A helical surface on which glutamates lie among small and hydrophobic side chains poses a double problem: a binder has to cover the greasy patches without stranding charges away from water. The SAV-6107-like HEPN domain-containing protein from Pseudonocardia sp. 73-21 offered such a site, with a loop alongside it, and the binder was a nanobody. All structures were modelled, and every verdict on binding was a prediction drawn from those models, not a measurement.

Target sequence: MVMGTPLSATSQRRIRVLLVRQDLELLAADLLRAAEGGVAADRTHAYIRSRLLLVAAGASGEEWLQLRNVARRAGTVYRETSDVLHSNRAFGDVPEVLVTEWEEVVATLRAAVAEKLQPMSAEGIEQ

Starting nanobody: DVQLQASGGGSVQAGGSLRLSCVASQNVSSFDTLGWYRQVPGSQRERVALIIGNLLIYAGSVEGRFTISRDNAKNSIYLQMNNLKPEDSAVYYCRARRGDTYWGQGTQVTVSS

Structure prediction before any mutation:
């Protein structure tokens, strides 16, 4: 970082955990909006998980299973990150490998949501 | 700048096999999504197979017959197509996404009955 004094590794990891959660909440909201046009402002992990499962809506066979599994894993990440944030601020000891894994789950889900919500057929016909 | 070059198309009889290759000018592991699409003239381009992270996703019409894979060392994506049917005839395009979406030129697959 070229800015002044960098944040500690612990502080940086805490920010990354918050961003993981924010991203999951935004993806859940995007999926709900696309499906029904409305958004419930509910942040319990049960509601977030159910919204993320919408990524699998309309899919079938192995695609449905793969997307459901990603969404279920992401719901678990939302719970695990909540546990980290609520347990006495979880100072210092969220392992880097775990934060990286959580970020990879979010990245995978984001790509899957983009594939689901992208209006591919309208824009790619005349290639 | 990302360039994708697809190859391996051709003509085969129904029941035959083909393997498509797509070589990227950049590291394929840098993309969040890699895949193959196909298009018959007059129709919309349709998804055939995707790699999203470690997920492999197939269209129902090709499931069990086609296999997508990648080789990071060769910056390549492959589509192994077995038990080909006349309805698989199309121009096949490889695709990669990293924010922006990039398409290959396409390679013709023709399956005779």
């Amino acid at each position: 970082m070229v800015m002044g004094t960098p944040l500690s590794a612990t502080s940086q990891r805490r920010i990354r955990v918050l961003l993981v959660r924010q991203d999951l909440e935004l993806l859940a909201a995007d999926l709900l909006r696309a499906a029904e046009g409305g958004v419930a402002a509910d942040r319990t992990h049960a509601y977030i998980r159910s919204r993320l499962l919408l990524v699998a809506a309309g899919a079938s066979g192995e695609e449905w299973l793969q997307l459901r599994n990603v969404a279920r894993r992401a719901g678990t990440v939302y719970r695990e990150t909540s546990d980290v944030l609520h347990s006495n601020r979880a100072f210092g000891d969220v392992p880097e490998v775990l934060v990286t894994e959580w970020e990879e789950v979010v990245a995978t889900l984001r790509a899957a949501v983009a594939e689901k919500l992208q209006p591919m057929s309208a824009e790619g016909i005349e290639q | 700048d990302v360039q994708l070059q697809a190859s391996g198309g051709g003509s085969v009889q129904a029941g035959g096999s083909l393997r498509l290759s797509c070589v990227a000018s950049q590291n394929v592991s840098s993309f969040d999504t890699l895949g193959w699409y196909r298009q018959v003239p007059g129709s919309q381009r349709e998804r055939v197979a995707l790699i999203i992270g470690n997920l492999l996703i197939y269209a129902g019409s090709v499931e069990g017959r086609f296999t997508i894979s990648r080789d990071n060392a060769k910056n390549s994506i492959y589509l192994q197509m077995n038990n080909l049917k006349p309805e698989d005839s199309a121009v096949y395009y490889c695709r990669a996404r990293r924010g922006d979406t990039y398409w290959g030129q396409g390679t013709q697959v023709t399956v005779s009955s």

Residues are numbered sequentially along each chain, not by an antibody scheme. Mutations always belong to the nanobody, and target residues are marked as such.

## Variant 1: position 33

The mutation p.Thr33Arg replaced a CDR1 threonine that packed against target Glu115. The result was a far poorer predicted binder, with no reliable pose. Arginine complements glutamate in charge, but the nanobody's Arg95 and Arg97 already paired with this one, so another long cation may have crowded them.

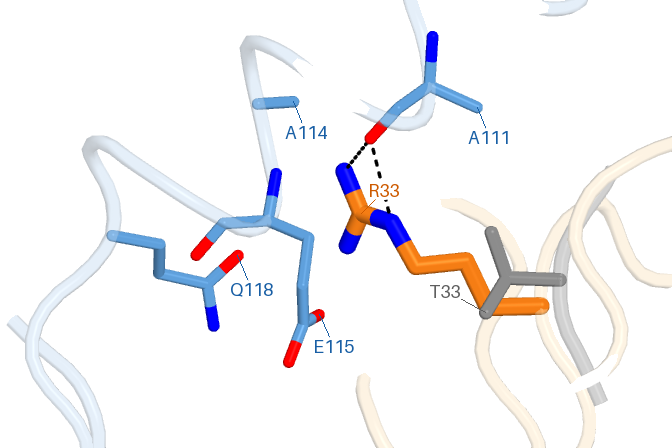
The p.Thr33Arg mutation beside target Ala111, Ala114, Glu115 and Gln118, with the old side chain gray, the new one orange and target residues blue. The close-ups each come from a single predicted structure, whose polar contacts are dashed; the text follows the consensus of the predictions, so the two can differ.

## Variant 2: position 97

In CDR3, p.Arg97Leu removed an arginine that lay against target Glu115, formed a salt bridge with it and hydrogen-bonded to the backbone of target Ala111. The modelled interface deteriorated sharply, and the nanobody could not be placed with confidence. Leucine can form neither polar interaction, which probably explained the loss.

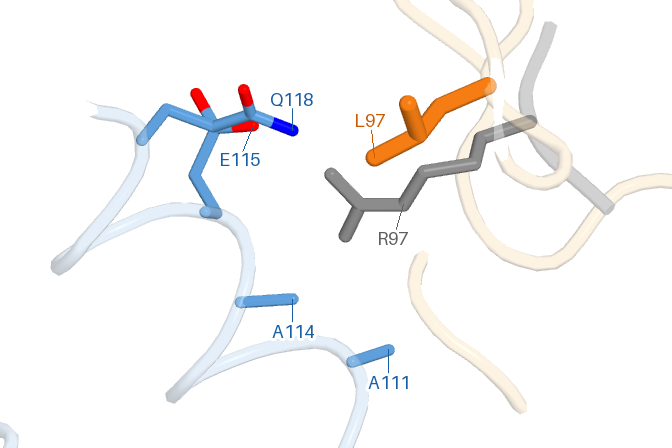
The p.Arg97Leu mutation with target Ala111, Ala114, Glu115 and Gln118.

## Variant 3: positions 55 and 95

Here p.Leu55Tyr changed a CDR2 leucine resting on target Gln66, Val70 and Thr108, while p.Arg95His changed a CDR3 salt-bridge partner of target Glu115. A large predicted loss followed, leaving no trustworthy pose. Tyrosine may have been too bulky, or histidine too short and weakly charged; the pair could not separate these explanations.

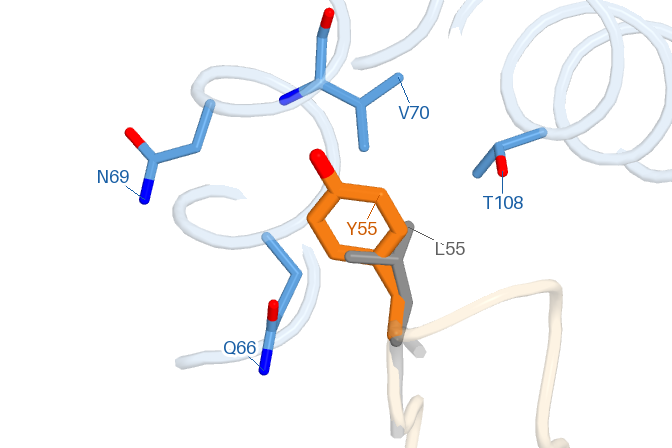
The p.Leu55Tyr mutation, overlaid on the earlier pose, with target Gln66, Asn69, Val70 and Thr108.

## Variant 4: positions 33 and 57

This variant combined p.Thr33Ile, next to target Glu115, with p.Ile57Val, at a CDR2 residue touching target Glu63 and Leu67. It was a much poorer predicted binder and had no dependable pose. Losing a hydroxyl beside a carboxylate and shortening a packing side chain were both plausible costs.

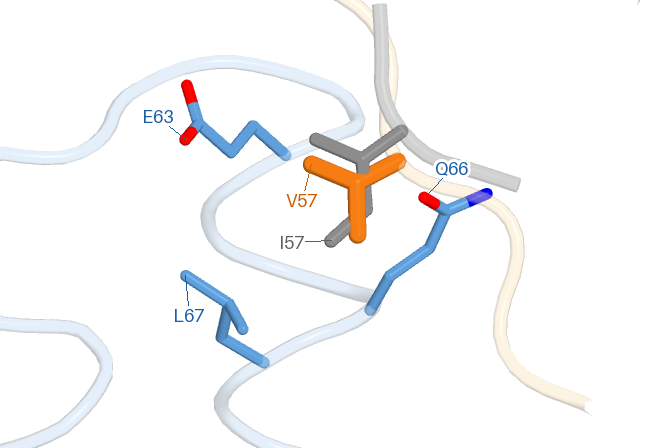
The p.Ile57Val mutation with target Glu63, Gln66 and Leu67.

## Variant 5: positions 52 and 97

The mutation p.Ile52Val trimmed a CDR2 contact with target Ala111, Ala112 and Glu115, and p.Arg97Asn replaced the arginine bonded to target Glu115 and Ala111. The modelled interface deteriorated badly, and its arrangement became uncertain. Asparagine is polar but lacks arginine's reach and charge, which could have been enough without any harm from valine.

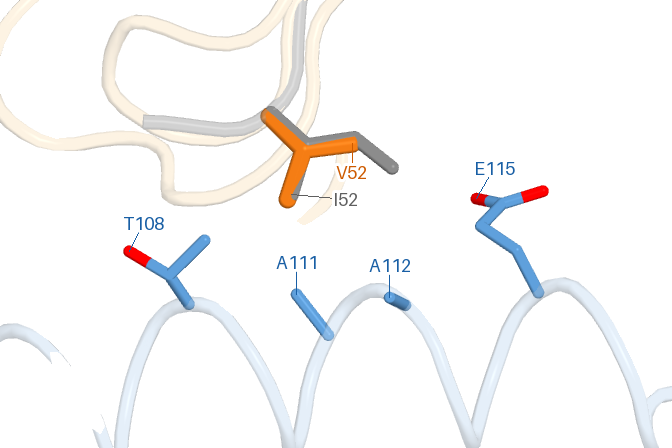
The p.Ile52Val mutation, overlaid on the earlier pose, with target Thr108, Ala111, Ala112 and Glu115.

## Variant 6: positions 32 and 97

In CDR1, p.Asp32Val altered a residue lying against target Ala111, while p.Arg97Ile exchanged the same CDR3 arginine for a branched hydrocarbon. The predicted loss was again large, with no convincing pose. The missing salt bridge was the likelier cause, so little could be concluded about valine.

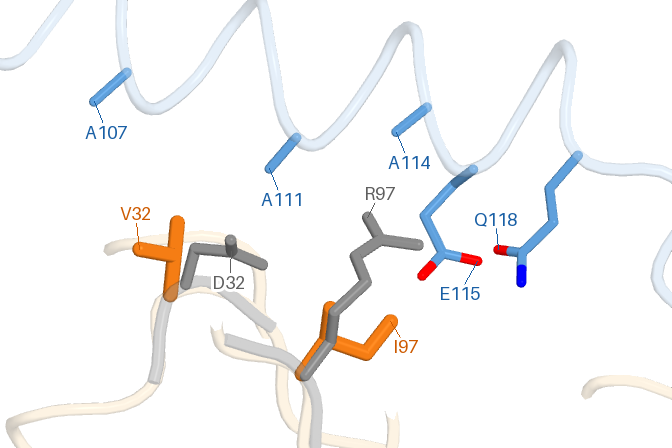
The p.Arg97Ile and p.Asp32Val mutations, overlaid on the earlier pose, with target Ala107, Ala111, Ala114, Glu115 and Gln118.

## Variant 7: positions 57 and 100

The mutation p.Ile57Leu reshaped the side chain touching target Glu63 and Leu67, and p.Asp100Arg reversed a CDR3 charge that had no persistent target contact. This was a better predicted binder, and it became the best design so far, carrying both mutations forward.

Leu57 packed against target Glu63 and Gln66, and Ile52 gained contact with target Thr108. Arg100 still had no steady partner, though a positive charge may have suited the acidic surface from a distance. Neither mutation could be credited alone.

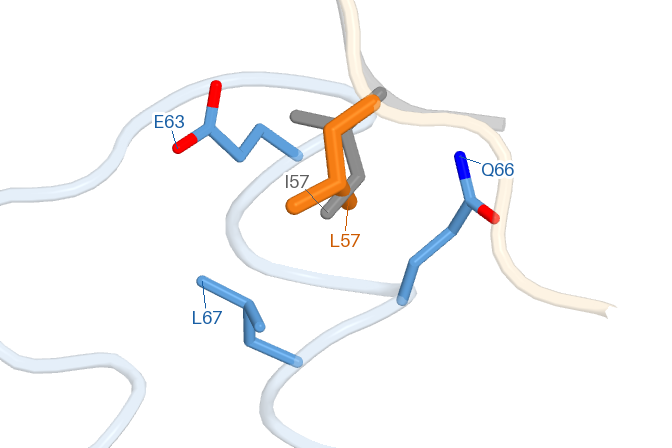
The p.Ile57Leu mutation with target Glu63, Gln66 and Leu67.

## Variant 8: positions 56 and 57

In CDR2, p.Leu56Thr changed a residue whose backbone hydrogen-bonded to target Gln66, and p.Leu57Thr changed its neighbor, which rested on target Glu63 and Gln66. The modelled interface deteriorated greatly against the best design so far, and no reliable pose emerged. Threonine keeps the backbone groups, so reduced packing or an altered loop shape seemed the likelier cause.

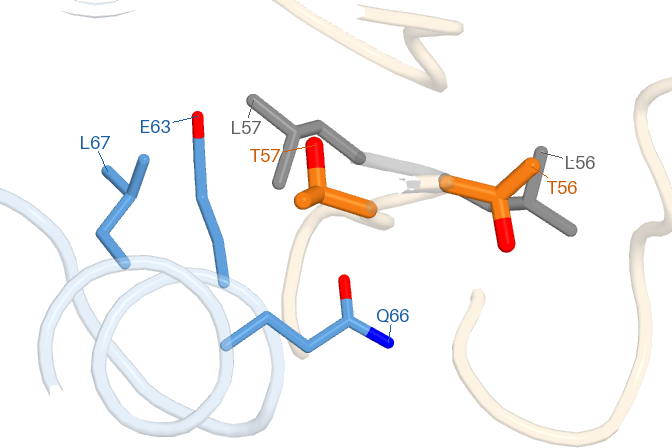
The p.Leu57Thr and p.Leu56Thr mutations with target Glu63, Gln66 and Leu67.

## Variant 9: position 97

On its own, p.Arg97His put an imidazole in place of the arginine salt-bridged to target Glu115. It brought a large predicted loss, and the model could not settle the complex. Histidine is shorter and mostly neutral at physiological pH; like leucine, asparagine and isoleucine, it apparently could not stand in for a long cation.

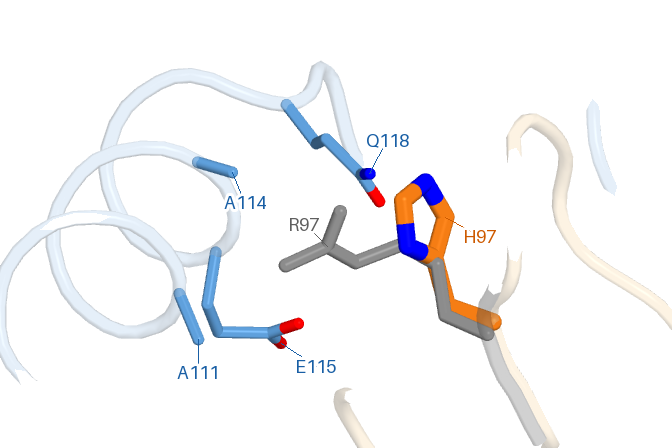
The p.Arg97His mutation with target Ala111, Ala114, Glu115 and Gln118.

## Variant 10: positions 32 and 57

The mutation p.Asp32Phe placed a ring where aspartate met target Ala111, and p.Leu57Arg placed a charge where leucine met target Glu63 and Gln66. The variant was a far poorer predicted binder, without a credible pose. Either larger side chain may have failed to fit, and target Glu63 already had a partner in framework Arg47.

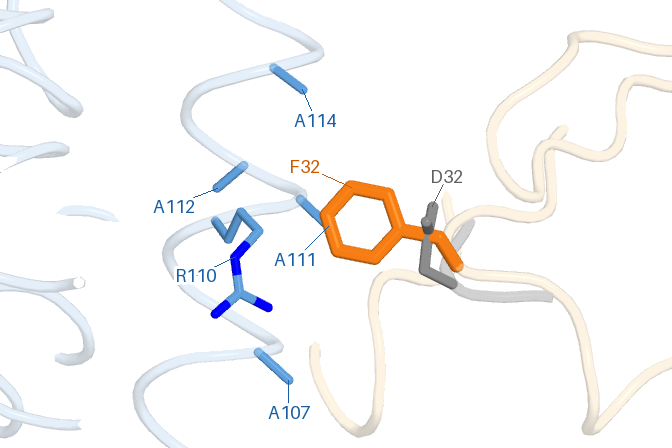
The p.Asp32Phe mutation, overlaid on the earlier pose, with target Ala107, Arg110, Ala111, Ala112 and Ala114.

## Variant 11: positions 33 and 58

Here p.Thr33Ile, at the contact with target Glu115, accompanied p.Tyr58Trp, at a CDR2 residue that only grazed target Glu63. The modelled interface deteriorated severely, and the placement was unreliable. Both variants containing Ile33 had now lost their pose, suggesting that a hydrocarbon suited this spot poorly, although neither isolated it.

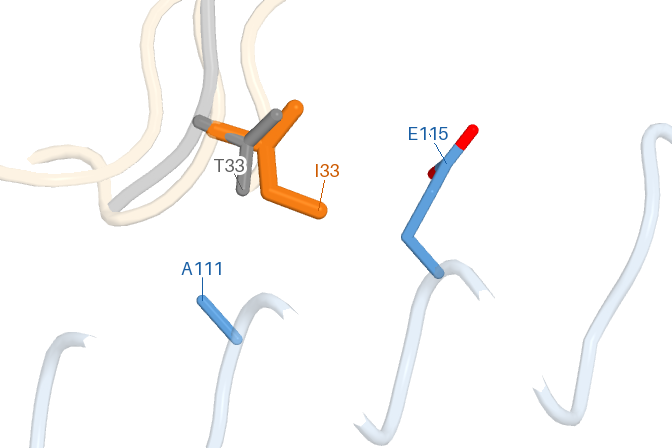
The p.Thr33Ile mutation with target Ala111 and Glu115.

## Variant 12: positions 57 and 58

The mutation p.Leu57Gln made the contact with target Glu63 and Gln66 polar, and p.Tyr58Phe removed the hydroxyl from the tyrosine brushing target Glu63. Together they gave a large predicted loss.

Gln57 still touched target Glu63 and hydrogen-bonded to target Gln66, while Phe58 had no lasting contact. New hydrogen bonds joined Thr33 to target Glu115 and the Asn54 backbone to target Thr108. However, Leu50 left target Glu115, and Ile52 shifted toward it from target Thr108. The added bonds, which must compete with water, apparently did not repay the disturbed packing.

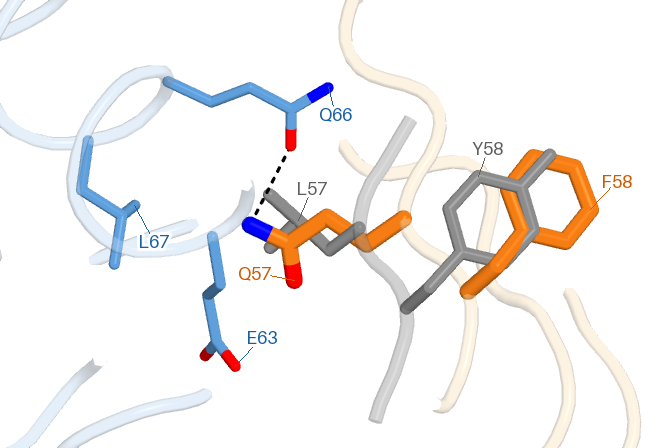
The p.Leu57Gln and p.Tyr58Phe mutations with target Glu63, Gln66 and Leu67.

## Variant 13: position 32

The single mutation p.Asp32Ala cut back the aspartate lying against target Ala111. The modelled interface improved, and this became the best design so far. Ala32 hardly reached target Ala111, so added contact was not the explanation. More likely it removed an unpaired negative charge near an acidic surface without adding bulk. Valine and phenylalanine had also removed that charge, but they were larger and came with other mutations.

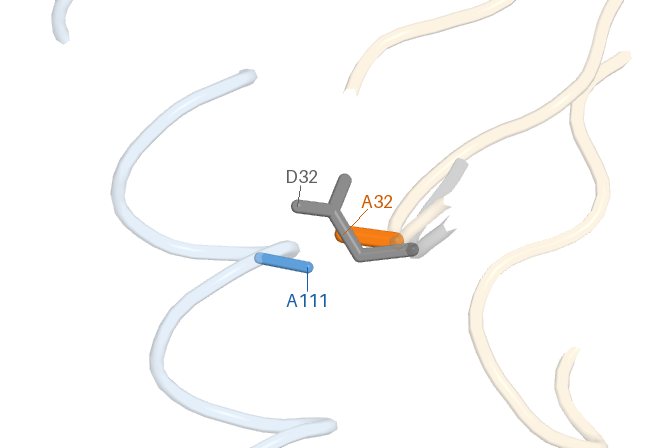
The p.Asp32Ala mutation with target Ala111.

## Variant 14: position 57

With p.Leu57Val, the side chain spanning target Glu63 and Gln66 was shortened. The outcome was a poorer predicted binder. Val57 reached only target Glu63, and Ile52 lost target Thr108, although framework Trp103 picked up target Glu123. Leucine's extra reach probably helped to seat CDR2.

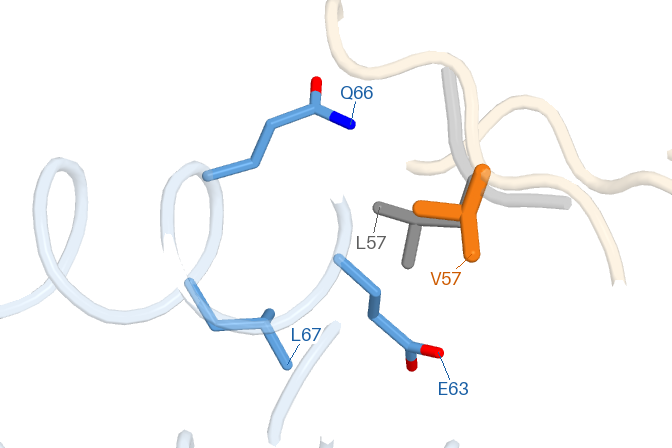
The p.Leu57Val mutation with target Glu63, Gln66 and Leu67.

## Variant 15: positions 53 and 57

In CDR2, p.Gly53Ser added a side chain to a residue skimming target Thr108, and p.Leu57His put a polar ring at the contact with target Glu63 and Gln66. A steep predicted loss resulted, with no well-defined pose. Serine may have restricted the loop, or histidine may have packed less well than leucine.

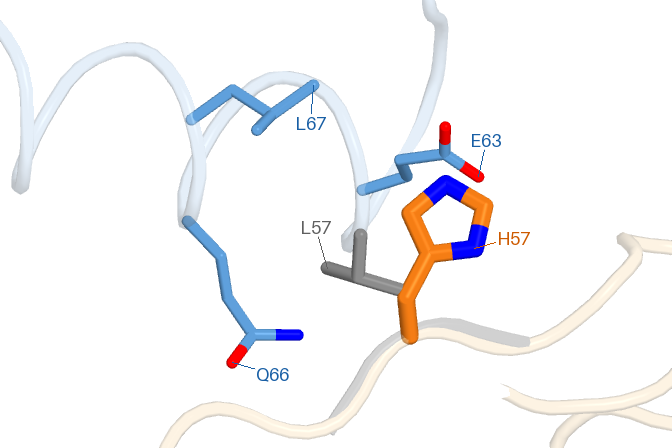
The p.Leu57His mutation, overlaid on the earlier pose, with target Glu63, Gln66 and Leu67.

## Variant 16: positions 56 and 101

The mutation p.Leu56Phe enlarged the residue whose backbone bonded to target Gln66, and p.Thr101Ile changed a CDR3 threonine in faint contact with target Glu123. The pair delivered a predicted gain, and both were kept in the new best design so far. Phe56 retained the backbone bond, while Ile101 packed on target Met120 and Ser121. Methionine's flexible, nonpolar side chain is a natural partner for isoleucine.

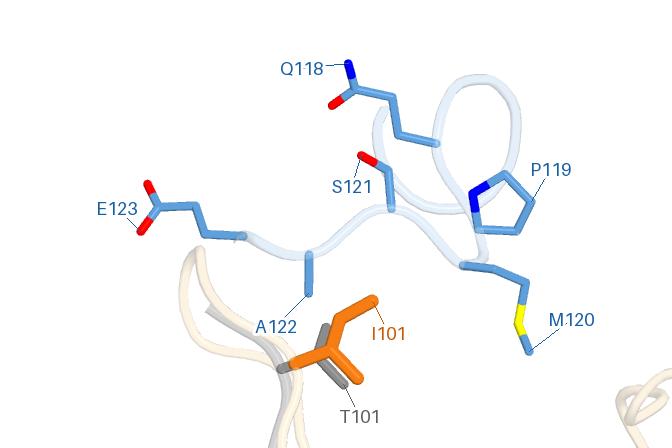
The p.Thr101Ile mutation with the target loop from Gln118 to Glu123.

## Variant 17: position 56

The reversion p.Phe56Leu restored leucine at the residue hydrogen-bonded through its backbone to target Gln66. The modelled interface was essentially unchanged, and the best design so far kept Phe56. The bond persisted with either side chain, which pointed to Ile101 as the source of the preceding predicted gain.

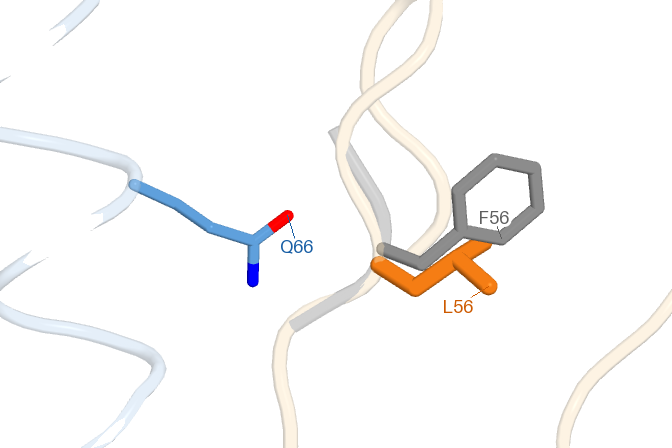
The p.Phe56Leu mutation with target Gln66.

## The resulting design

Variant 16 was the best overall, a far better predicted binder than the starting nanobody, with a confidently modelled interface. It carried p.Asp32Ala, p.Leu56Phe, p.Ile57Leu, p.Asp100Arg and p.Thr101Ile.

Final nanobody: DVQLQASGGGSVQAGGSLRLSCVASQNVSSFATLGWYRQVPGSQRERVALIIGNLFLYAGSVEGRFTISRDNAKNSIYLQMNNLKPEDSAVYYCRARRGRIYWGQGTQVTVSS

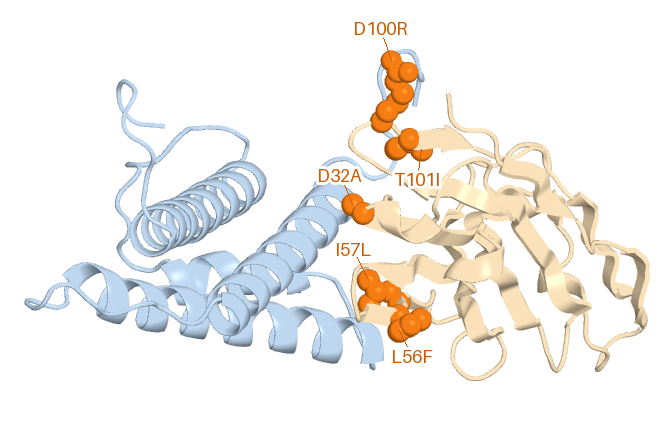
The whole final complex, with the target pale blue, the nanobody pale orange and side chains that differ from the start as orange spheres.

## What the target wanted

The predictions favored long positive side chains facing the target's glutamates. In the final model, Arg95 and Arg97 paired with target Glu115, Arg47 with target Glu63, and Arg100 with target Glu123. The evidence was strongest for Arg97, since every replacement came with a large predicted loss. Small, polar Thr33 hydrogen-bonded to target Glu115, where an additional arginine was disfavored.

Along the helices, the models favored aliphatic packing from CDR2: Leu50 on target Glu115, Ile52 on target Thr108, Ala111, Ala112 and Glu115, Leu55 on target Val70 and Thr108, and Leu57 on target Glu63 and Gln66. Position 56 worked through its backbone and accepted leucine or phenylalanine. On the target's loop, hydrophobic Ile101 joined framework Tyr37, Arg45 and Trp103 around target Met120.

The predictions also favored a small, neutral residue over aspartate at nanobody position 32. They argued against giving up Arg97 or shortening Leu57 and, less conclusively because mutations came in pairs, against isoleucine at position 33 and polar or charged side chains at position 57.